The target is a bacterial YcfA family protein: MSPRLPNITAKEAASAFAKAGFKLVGQRGSHARMKNAEGVQIVIPMHTGDIKRPLLKAAIKQAGLTETEFRKLL

The starting binder is a nanobody, numbered sequentially along its chain: EVQLQASGGGLVQAGGSLRLSCAASGSDFLILAWAWYRQSPGKERELVAKSQFGSTYYADSVKGRFTISNDAAKNTVDLQMNSLKPEDTAVYYCNAELWEIRDGRILDANVWGQGTQVTVSS

A model of the two together, with the target as the first chain:
């Protein structure tokens, strides 16, 4: 199976991060902010359409997840 | 469950001002957009002002007189109403489009506050 991430929306990404223990904590402009119990924060762009892949990969890394771990939460 | 509480209505003379406020409460939610609607007797509810992602919209009838503003940290929205006219008499409702987390999933929700009466006398 290809390890590549699918194209997903901001809502789909936020749902996966919520399953990883992140909570919604705020919004700055068009970006949602989520934070886990350890204080790690991530930022999810909420523009229309799918999240650009480099931005999604950065959020996954910031969350402390591998892309494989993230895909399992989708 | 997210709830909205509106306040600030009342009776004012034409030319006067009022400030409406609305606060959201609950857990695990994020407000995406705020709006104020109003409804006069015998008429359909109409959008008065909306704030989303730093952009604002106003109905033509209130442009230049009303200002919507929000405080993301407090999860509140205000509507400053200046130069009020008898035609602004209505029940005003706050509305929020939001995400909430339920069972590890993000759900869309559209939530309404209780109406608050604004009466403008001549």
């Amino acid at each position: 199976m290809s390890p590549r991430l699918p194209n997903i929306t901001a809502k789909e990404a936020a749902s996966a991060f919520a399953k990883a223990g992140f909570k919604l904590v705020g919004q700055r402009g068009s970006h949602a902010r989520m934070k886990n119990a350890e204080g790690v924060q991530i930022v999810i762009p909420m523009h229309t359409g799918d999240i650009k892949r480099p931005l999604l990969k950065a959020a996954i890394k910031q969350a402390g997840l591998t892309e494989t771990e993230f895909r399992k939460l989708l | 469950e997210v709830q909205l509480q509106a306040s600030g209505g009342g009776l004012v003379q034409a030319g006067g001002s009022l400030r409406l406020s609305c606060a959201a409460s609950g857990s695990d939610f994020l407000i995406l957009a705020w709006a104020w609607y109003r409804q006069s007797p015998g008429k359909e509810r109409e959008l008065v002002a909306k704030s989303q992602f730093g952009s604002t919209y106003y109905a033509d009838s209130v442009k230049g007189r009303f200002t919507i503003s929000n405080d993301a940290a407090k999860n509140t929205v205000d509507l400053q109403m200046n130069s009020l006219k008898p035609e602004d008499t209505a029940v005003y409702y706050c509305n929020a489009e939001l995400w909430e987390i339920r069972d590890g999933r993000i759900l869309d929700a559209n939530v309404w506050g209780q109406g608050t009466q604004v009466t403008v006398s001549s």

Every structure here is modelled, and every verdict on binding is a computed prediction rather than a measurement.

Suppose someone swaps in F53→V in the binder's CDR2. Would that be a predicted upgrade for binding? No, more of a wash. F53 rests against the target's Q27, S30 and M46, while the smaller valine meets Q27 and G29. The ring seems replaceable here, but the starting design stays.

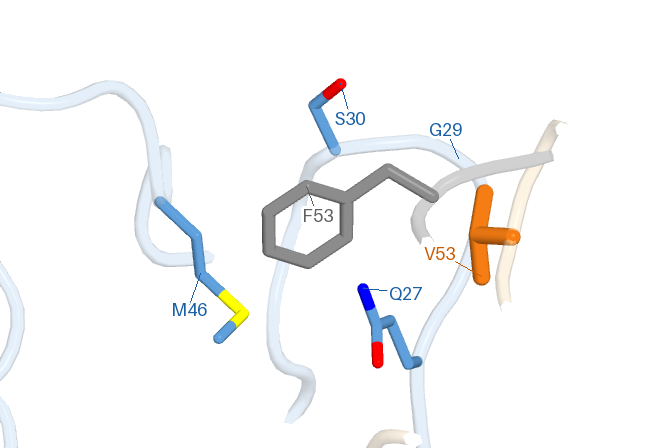
F53→V beside the target's Q27, G29, S30 and M46, with the old side chain gray, the new one orange and target residues blue. Dashes in these pictures mark polar contacts in a single prediction; the discussion ignores those that don't recur across predictions.

If you try F29→S and L30→F in CDR1, what would you anticipate for binding? A predicted decline. F29 only grazes the target's L24, but L30 nestles against its L24, G26, Q27 and A32. The mutant cannot be placed reliably on the target. Crowding at 30 or losing the ring at 29 could be responsible.

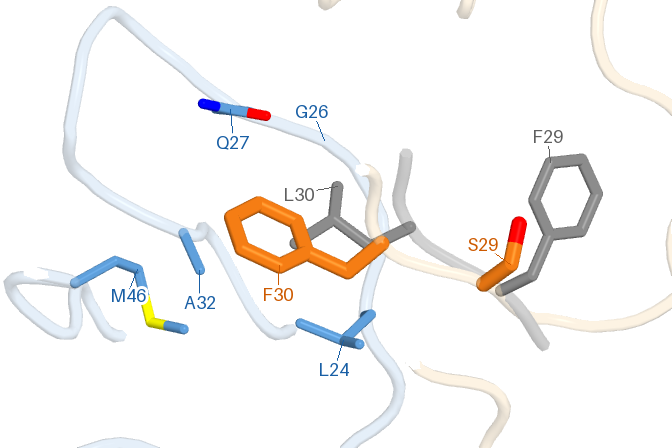
L30→F and F29→S near the target's L24, G26, Q27 and A32.

Is predicted binding better after L107→V in CDR3, or not? Better, yes. L107 has no lasting contact with the target, and valine only brushes the target's K11, too little to explain the gain. V107 is carried forward.

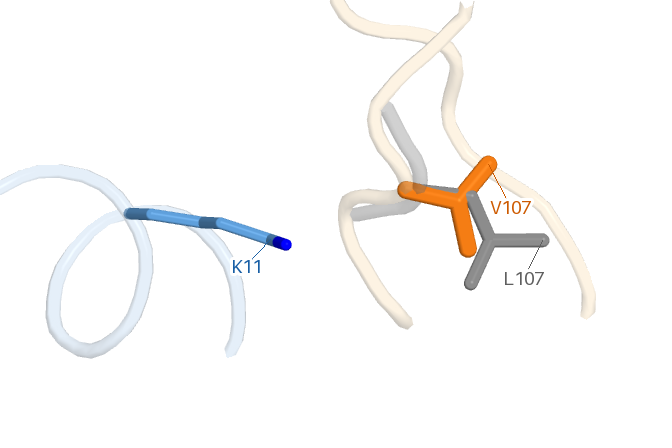
L107→V with the target's K11.

Suppose F53→I and I106→F go in together. Is that an expected upgrade? No, a large downgrade, with no convincing bound structure. F53 lies against the target's S30 and M46. I106, in CDR3, sits on the target's helix at K11, A14 and S15, reaches L24, and hydrogen-bonds to S15 through its backbone. Since valine is tolerated at 53, the bulky ring at 106 is the likelier culprit.

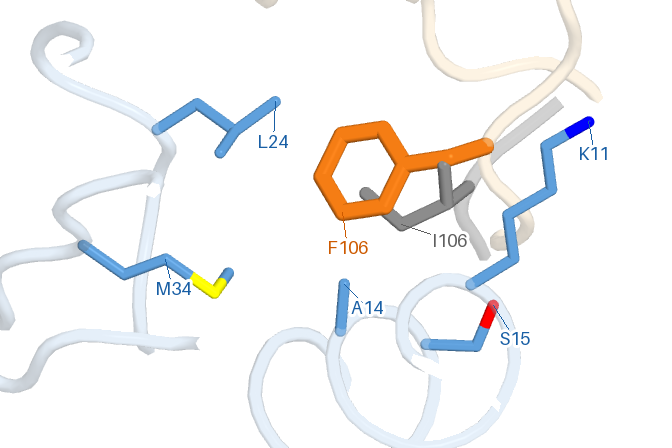
I106→F among the target's K11, A14, S15 and L24.

If you try I101→Y in CDR3, what would you anticipate? A decline in predicted binding. Isoleucine touches the target's L24, whereas tyrosine leans on its A18. The binder's R105 also moves away from the target's similarly charged K19, yet the mutant still loses. A compact hydrophobic side chain probably suits 101 better than a large ring.

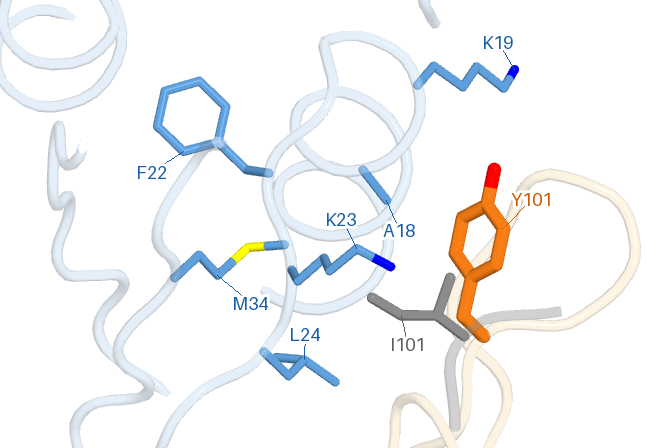
I101→Y near the target's A18, K19, K23 and L24.

Is modelled binding better after R105→N and I106→V in CDR3, or not? Better, yes. R105 puts a positive charge near the target's positive K19, while neutral asparagine hydrogen-bonds to that lysine. V106 gives up the target's L24 but keeps K11, A14, S15 and the backbone hydrogen bond. Relieving repulsion is a plausible cause, though neither mutation is tested alone. Both join V107 in the best design so far.

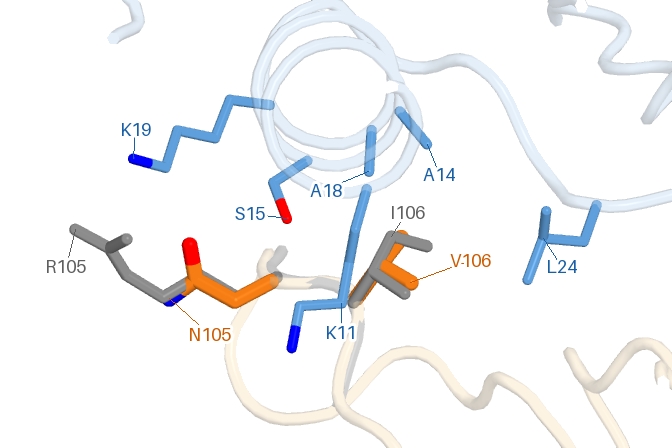
I106→V and R105→N beside the target's K11, A14, S15 and K19.

Suppose someone introduces F53→H and V106→T. Would predicted binding get an upgrade? No, it is about even. H53 trades contact with the target's S30 and M46 for a hydrogen bond to Q27. T106 loses the target's A14 but adds hydrogen bonds to S15 and the K11 backbone. The binder's D28 exchanges its salt bridge with the target's K23 for a hydrogen bond to the L24 backbone. The new bonds may merely offset the losses, as polar groups must shed water to form them. Neither mutation is kept.

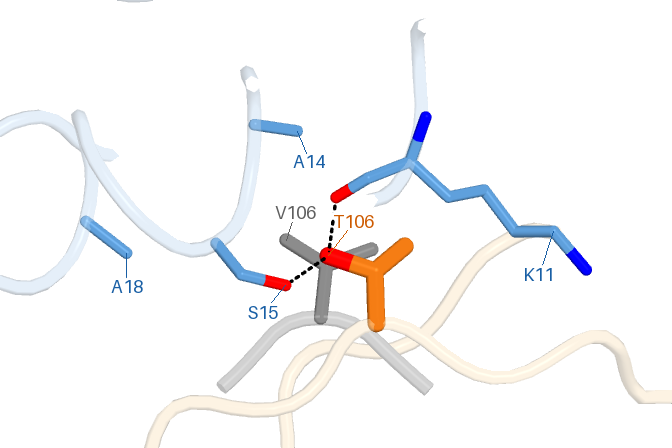
V106→T against the target's K11, A14, S15 and A18.

If you try G104→A in CDR3, what would you expect for binding? Essentially no predicted change. Glycine and alanine both just skim the target's S15, A18 and K19, so the added methyl group appears to find little to do. G104 stays.

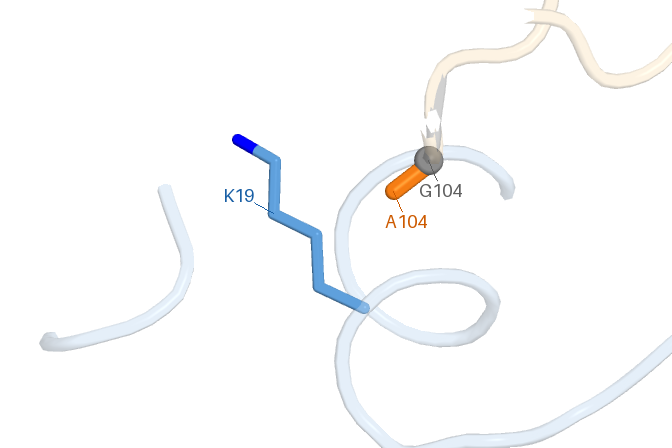
G104→A near the target's K19.

Is computed binding better after F53→Y and G104→P, or not? No, it is worse. Tyrosine keeps the target's S30 but loses M46. Proline settles against the target's K19, and the binder's I101 shifts from the target's A18 to K23. The lost methionine contact or proline's rigid backbone could each contribute.

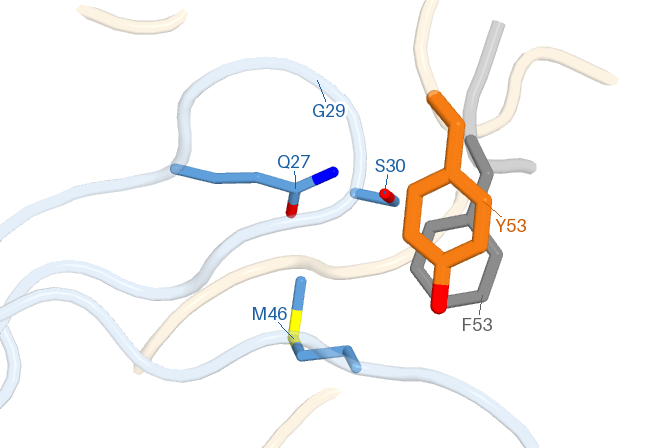
F53→Y with the target's Q27, G29, S30 and M46.

Suppose L30→F comes paired with G104→Q. Is that a predicted upgrade? No, a downgrade. F30 leaves the target's G26 and adds its H31 and M46, while Q104 meets its K19. The binder's D28 and I31 gain hydrogen bonds, but its L32 loses the target's M46, W99 loses L24, and D108 no longer nestles against K11. The ring may be displacing useful neighbors, although glutamine could share the blame.

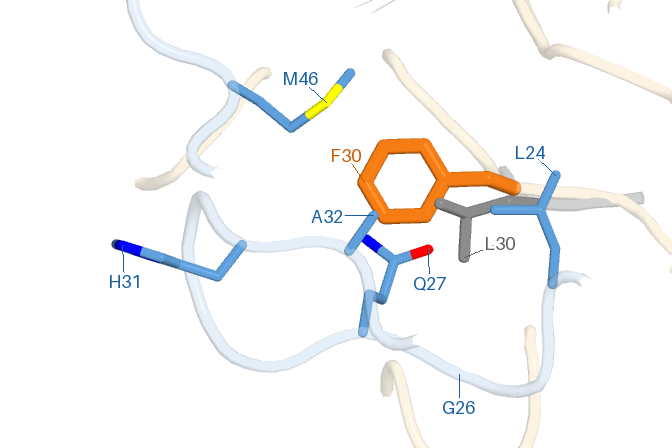
L30→F among the target's L24, Q27, H31, A32 and M46.

If you try L32→V in CDR1 with W99→R in CDR3, what would you anticipate? A steep predicted decline, leaving no reliable model of the complex. L32 rests on the target's M46, and W99 spans its A10, K11, A14, L24 and M46. Arginine probably suits this largely hydrophobic patch poorly, especially beside a lysine, and the shorter valine may add to the damage.

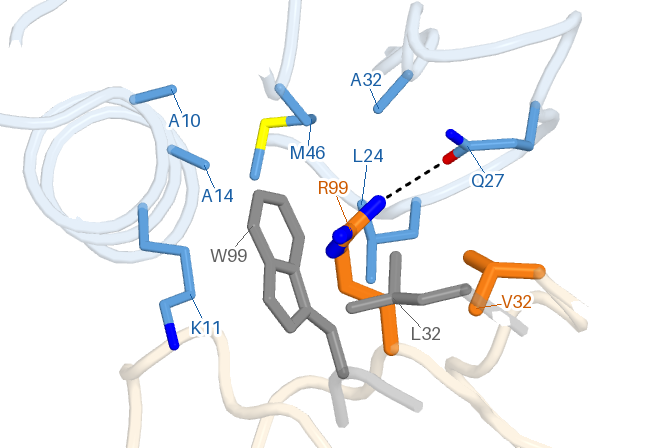
W99→R and L32→V near the target's A10, K11, A14, L24 and M46.

Is predicted binding better after L30→M and W99→R, or not? It is far worse, again without a dependable bound structure. Methionine replaces the leucine lying on the target's strand at L24, G26 and Q27. The arginine common to this mutant and the previous one casts suspicion on 99, without clearing methionine.

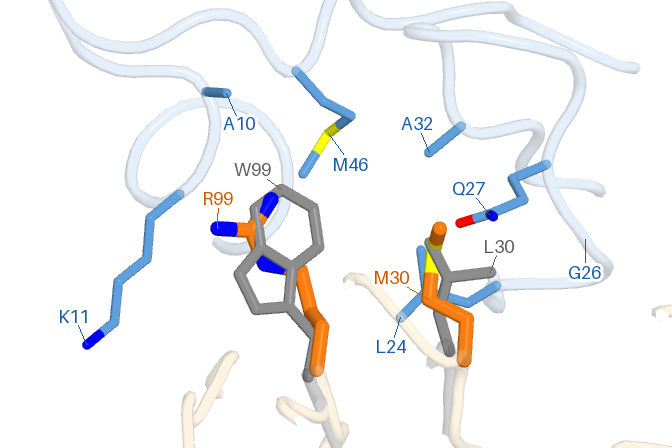
L30→M and W99→R near the target's K11, L24, Q27, A32 and M46.

Suppose someone makes W99→F alone. Would that upgrade predicted binding? No, it is a large downgrade, and the binder's placement becomes uncertain. Phenylalanine is aromatic and hydrophobic too, so those properties are apparently not enough. Tryptophan's larger double ring seems necessary to reach from the target's helix at A10, K11 and A14 across to L24 and M46.

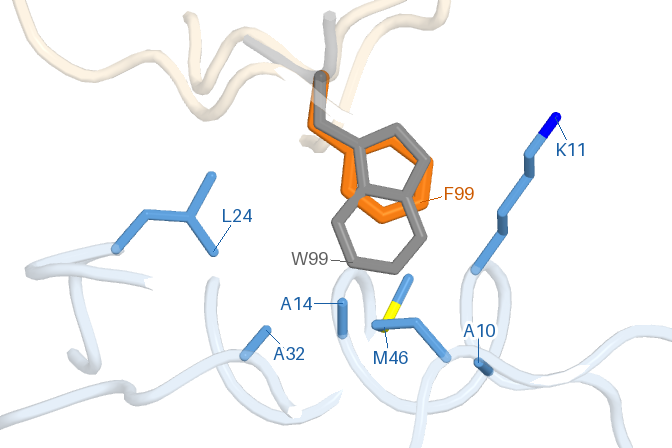
W99→F among the target's A10, K11, A14, L24 and M46.

If you try F29→S with L32→D, what would you anticipate? A sharp drop in predicted binding, with no trustworthy bound arrangement. Aspartate puts a charge where leucine meets the target's hydrophobic M46, which is probably costly. However, both mutants carrying S29 fare badly, so F29 may matter despite its faint contact with the target's L24.

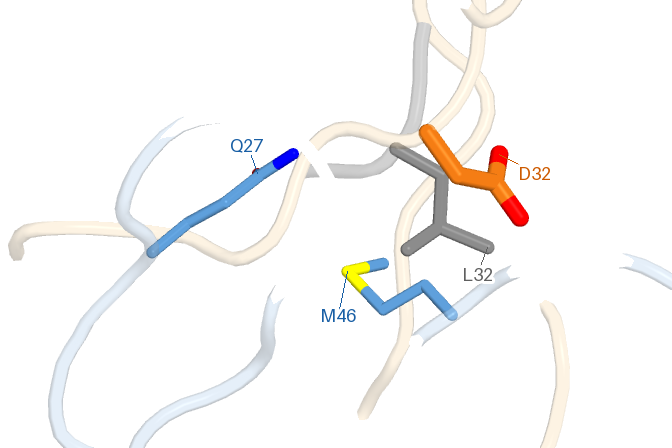
L32→D near the target's Q27 and M46.

Is modelled binding better after D28→V and L30→M in CDR1, or not? No, much worse, and no clear complex emerges. Valine cannot reproduce D28's salt bridge with the target's K23, and methionine changes the fit against its L24, G26, Q27 and A32. The H53/T106 mutant loses that bridge with no net cost, so its loss alone seems an incomplete explanation.

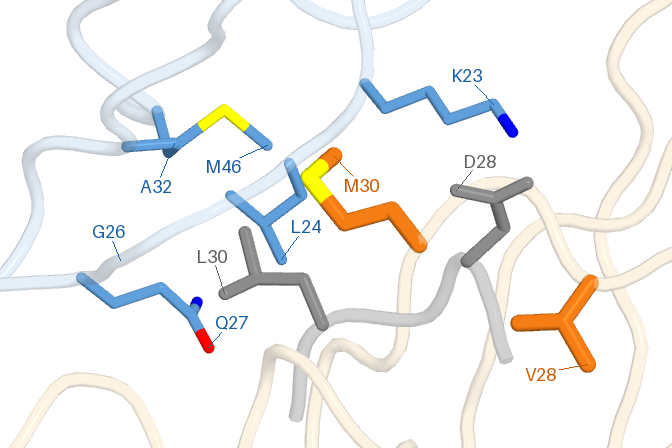
L30→M and D28→V beside the target's K23, L24, G26 and Q27.

Suppose Y57→S in CDR2 is combined with D103→N in CDR3. Is that an expected upgrade? No, more of a wash. Neither position holds a steady contact with the target before or after, which fits the flat result. Neither mutation is kept.

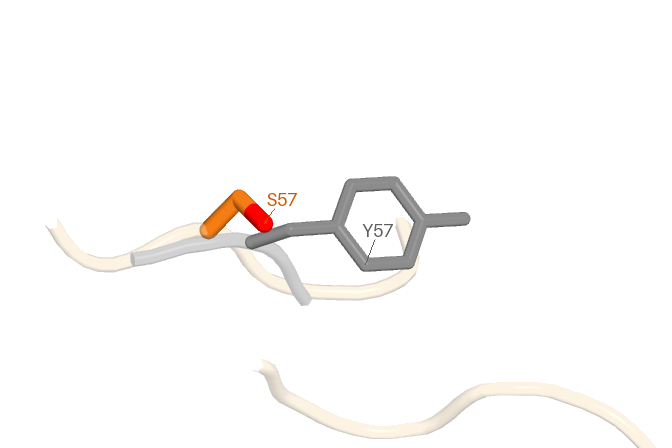
Y57→S, with no target residue close enough to be drawn.

If you try L30→A and G104→L, what would you anticipate? A large predicted improvement. Alanine keeps only the target's A32, giving up L24, G26 and Q27, while L104, like glycine, just skims its S15, A18 and K19. The binder's D28 swaps its K23 salt bridge for a hydrogen bond to the target's L24 backbone. The I31 backbone and framework residue N75 of the binder both gain hydrogen bonds to the target's Q27.

A smaller residue at 30 may let CDR1 settle against the target's strand. Still, the D28 and I31 bonds also appear in the weaker F30/Q104 mutant, and L104's share is not isolated. Both mutations are kept.

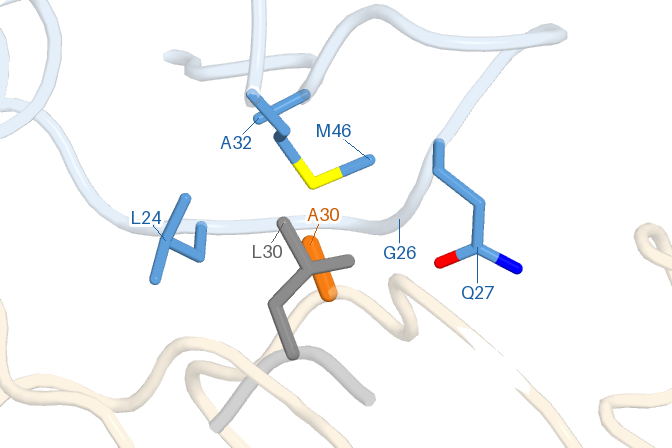
L30→A beside the target's L24, G26, Q27, A32 and M46.

The best design overall carries L30→A, G104→L, R105→N, I106→V and L107→V, and is predicted to bind far better than the start, with a confidently modelled interface: EVQLQASGGGLVQAGGSLRLSCAASGSDFAILAWAWYRQSPGKERELVAKSQFGSTYYADSVKGRFTISNDAAKNTVDLQMNSLKPEDTAVYYCNAELWEIRDLNVVDANVWGQGTQVTVSS

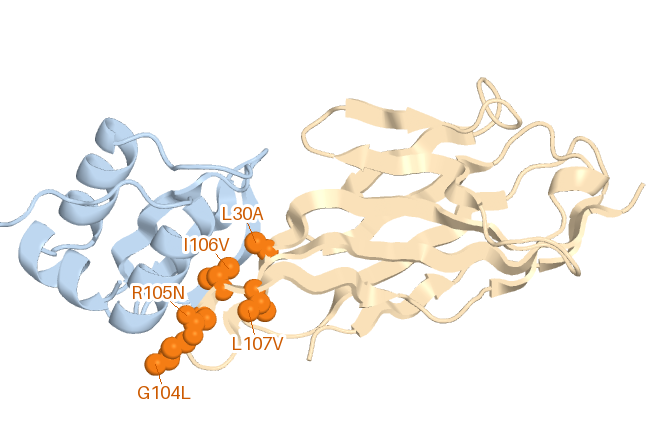
The final complex, with the target pale blue, the binder pale orange and the side chains that differ from the start as orange spheres.

For this target, the predictions favor tryptophan at binder position 99, covering the target's A10, K11, A14, L24, A32, I44 and M46. Around it they favor nonpolar side chains: I101 on the target's A18, K23 and L24, V106 on its helix, and L32 and F53 on M46, though 53 tolerates some variation. A small residue at 30 does best, at least when paired with L104. Polar partners complete the modelled interface, with the binder's D108 and N105 facing the target's K11 and K19, D28 bonding to its L24 backbone, and the I31 backbone and N75 bonding to Q27.

The predictions argue most clearly against replacing W99 or putting tyrosine at 101. Less certainly, since the evidence comes from paired mutations, they discourage bulky rings at 30 and 106, methionine at 30, charge at 32, removing D28 or F29, and a positive charge near the target's K19.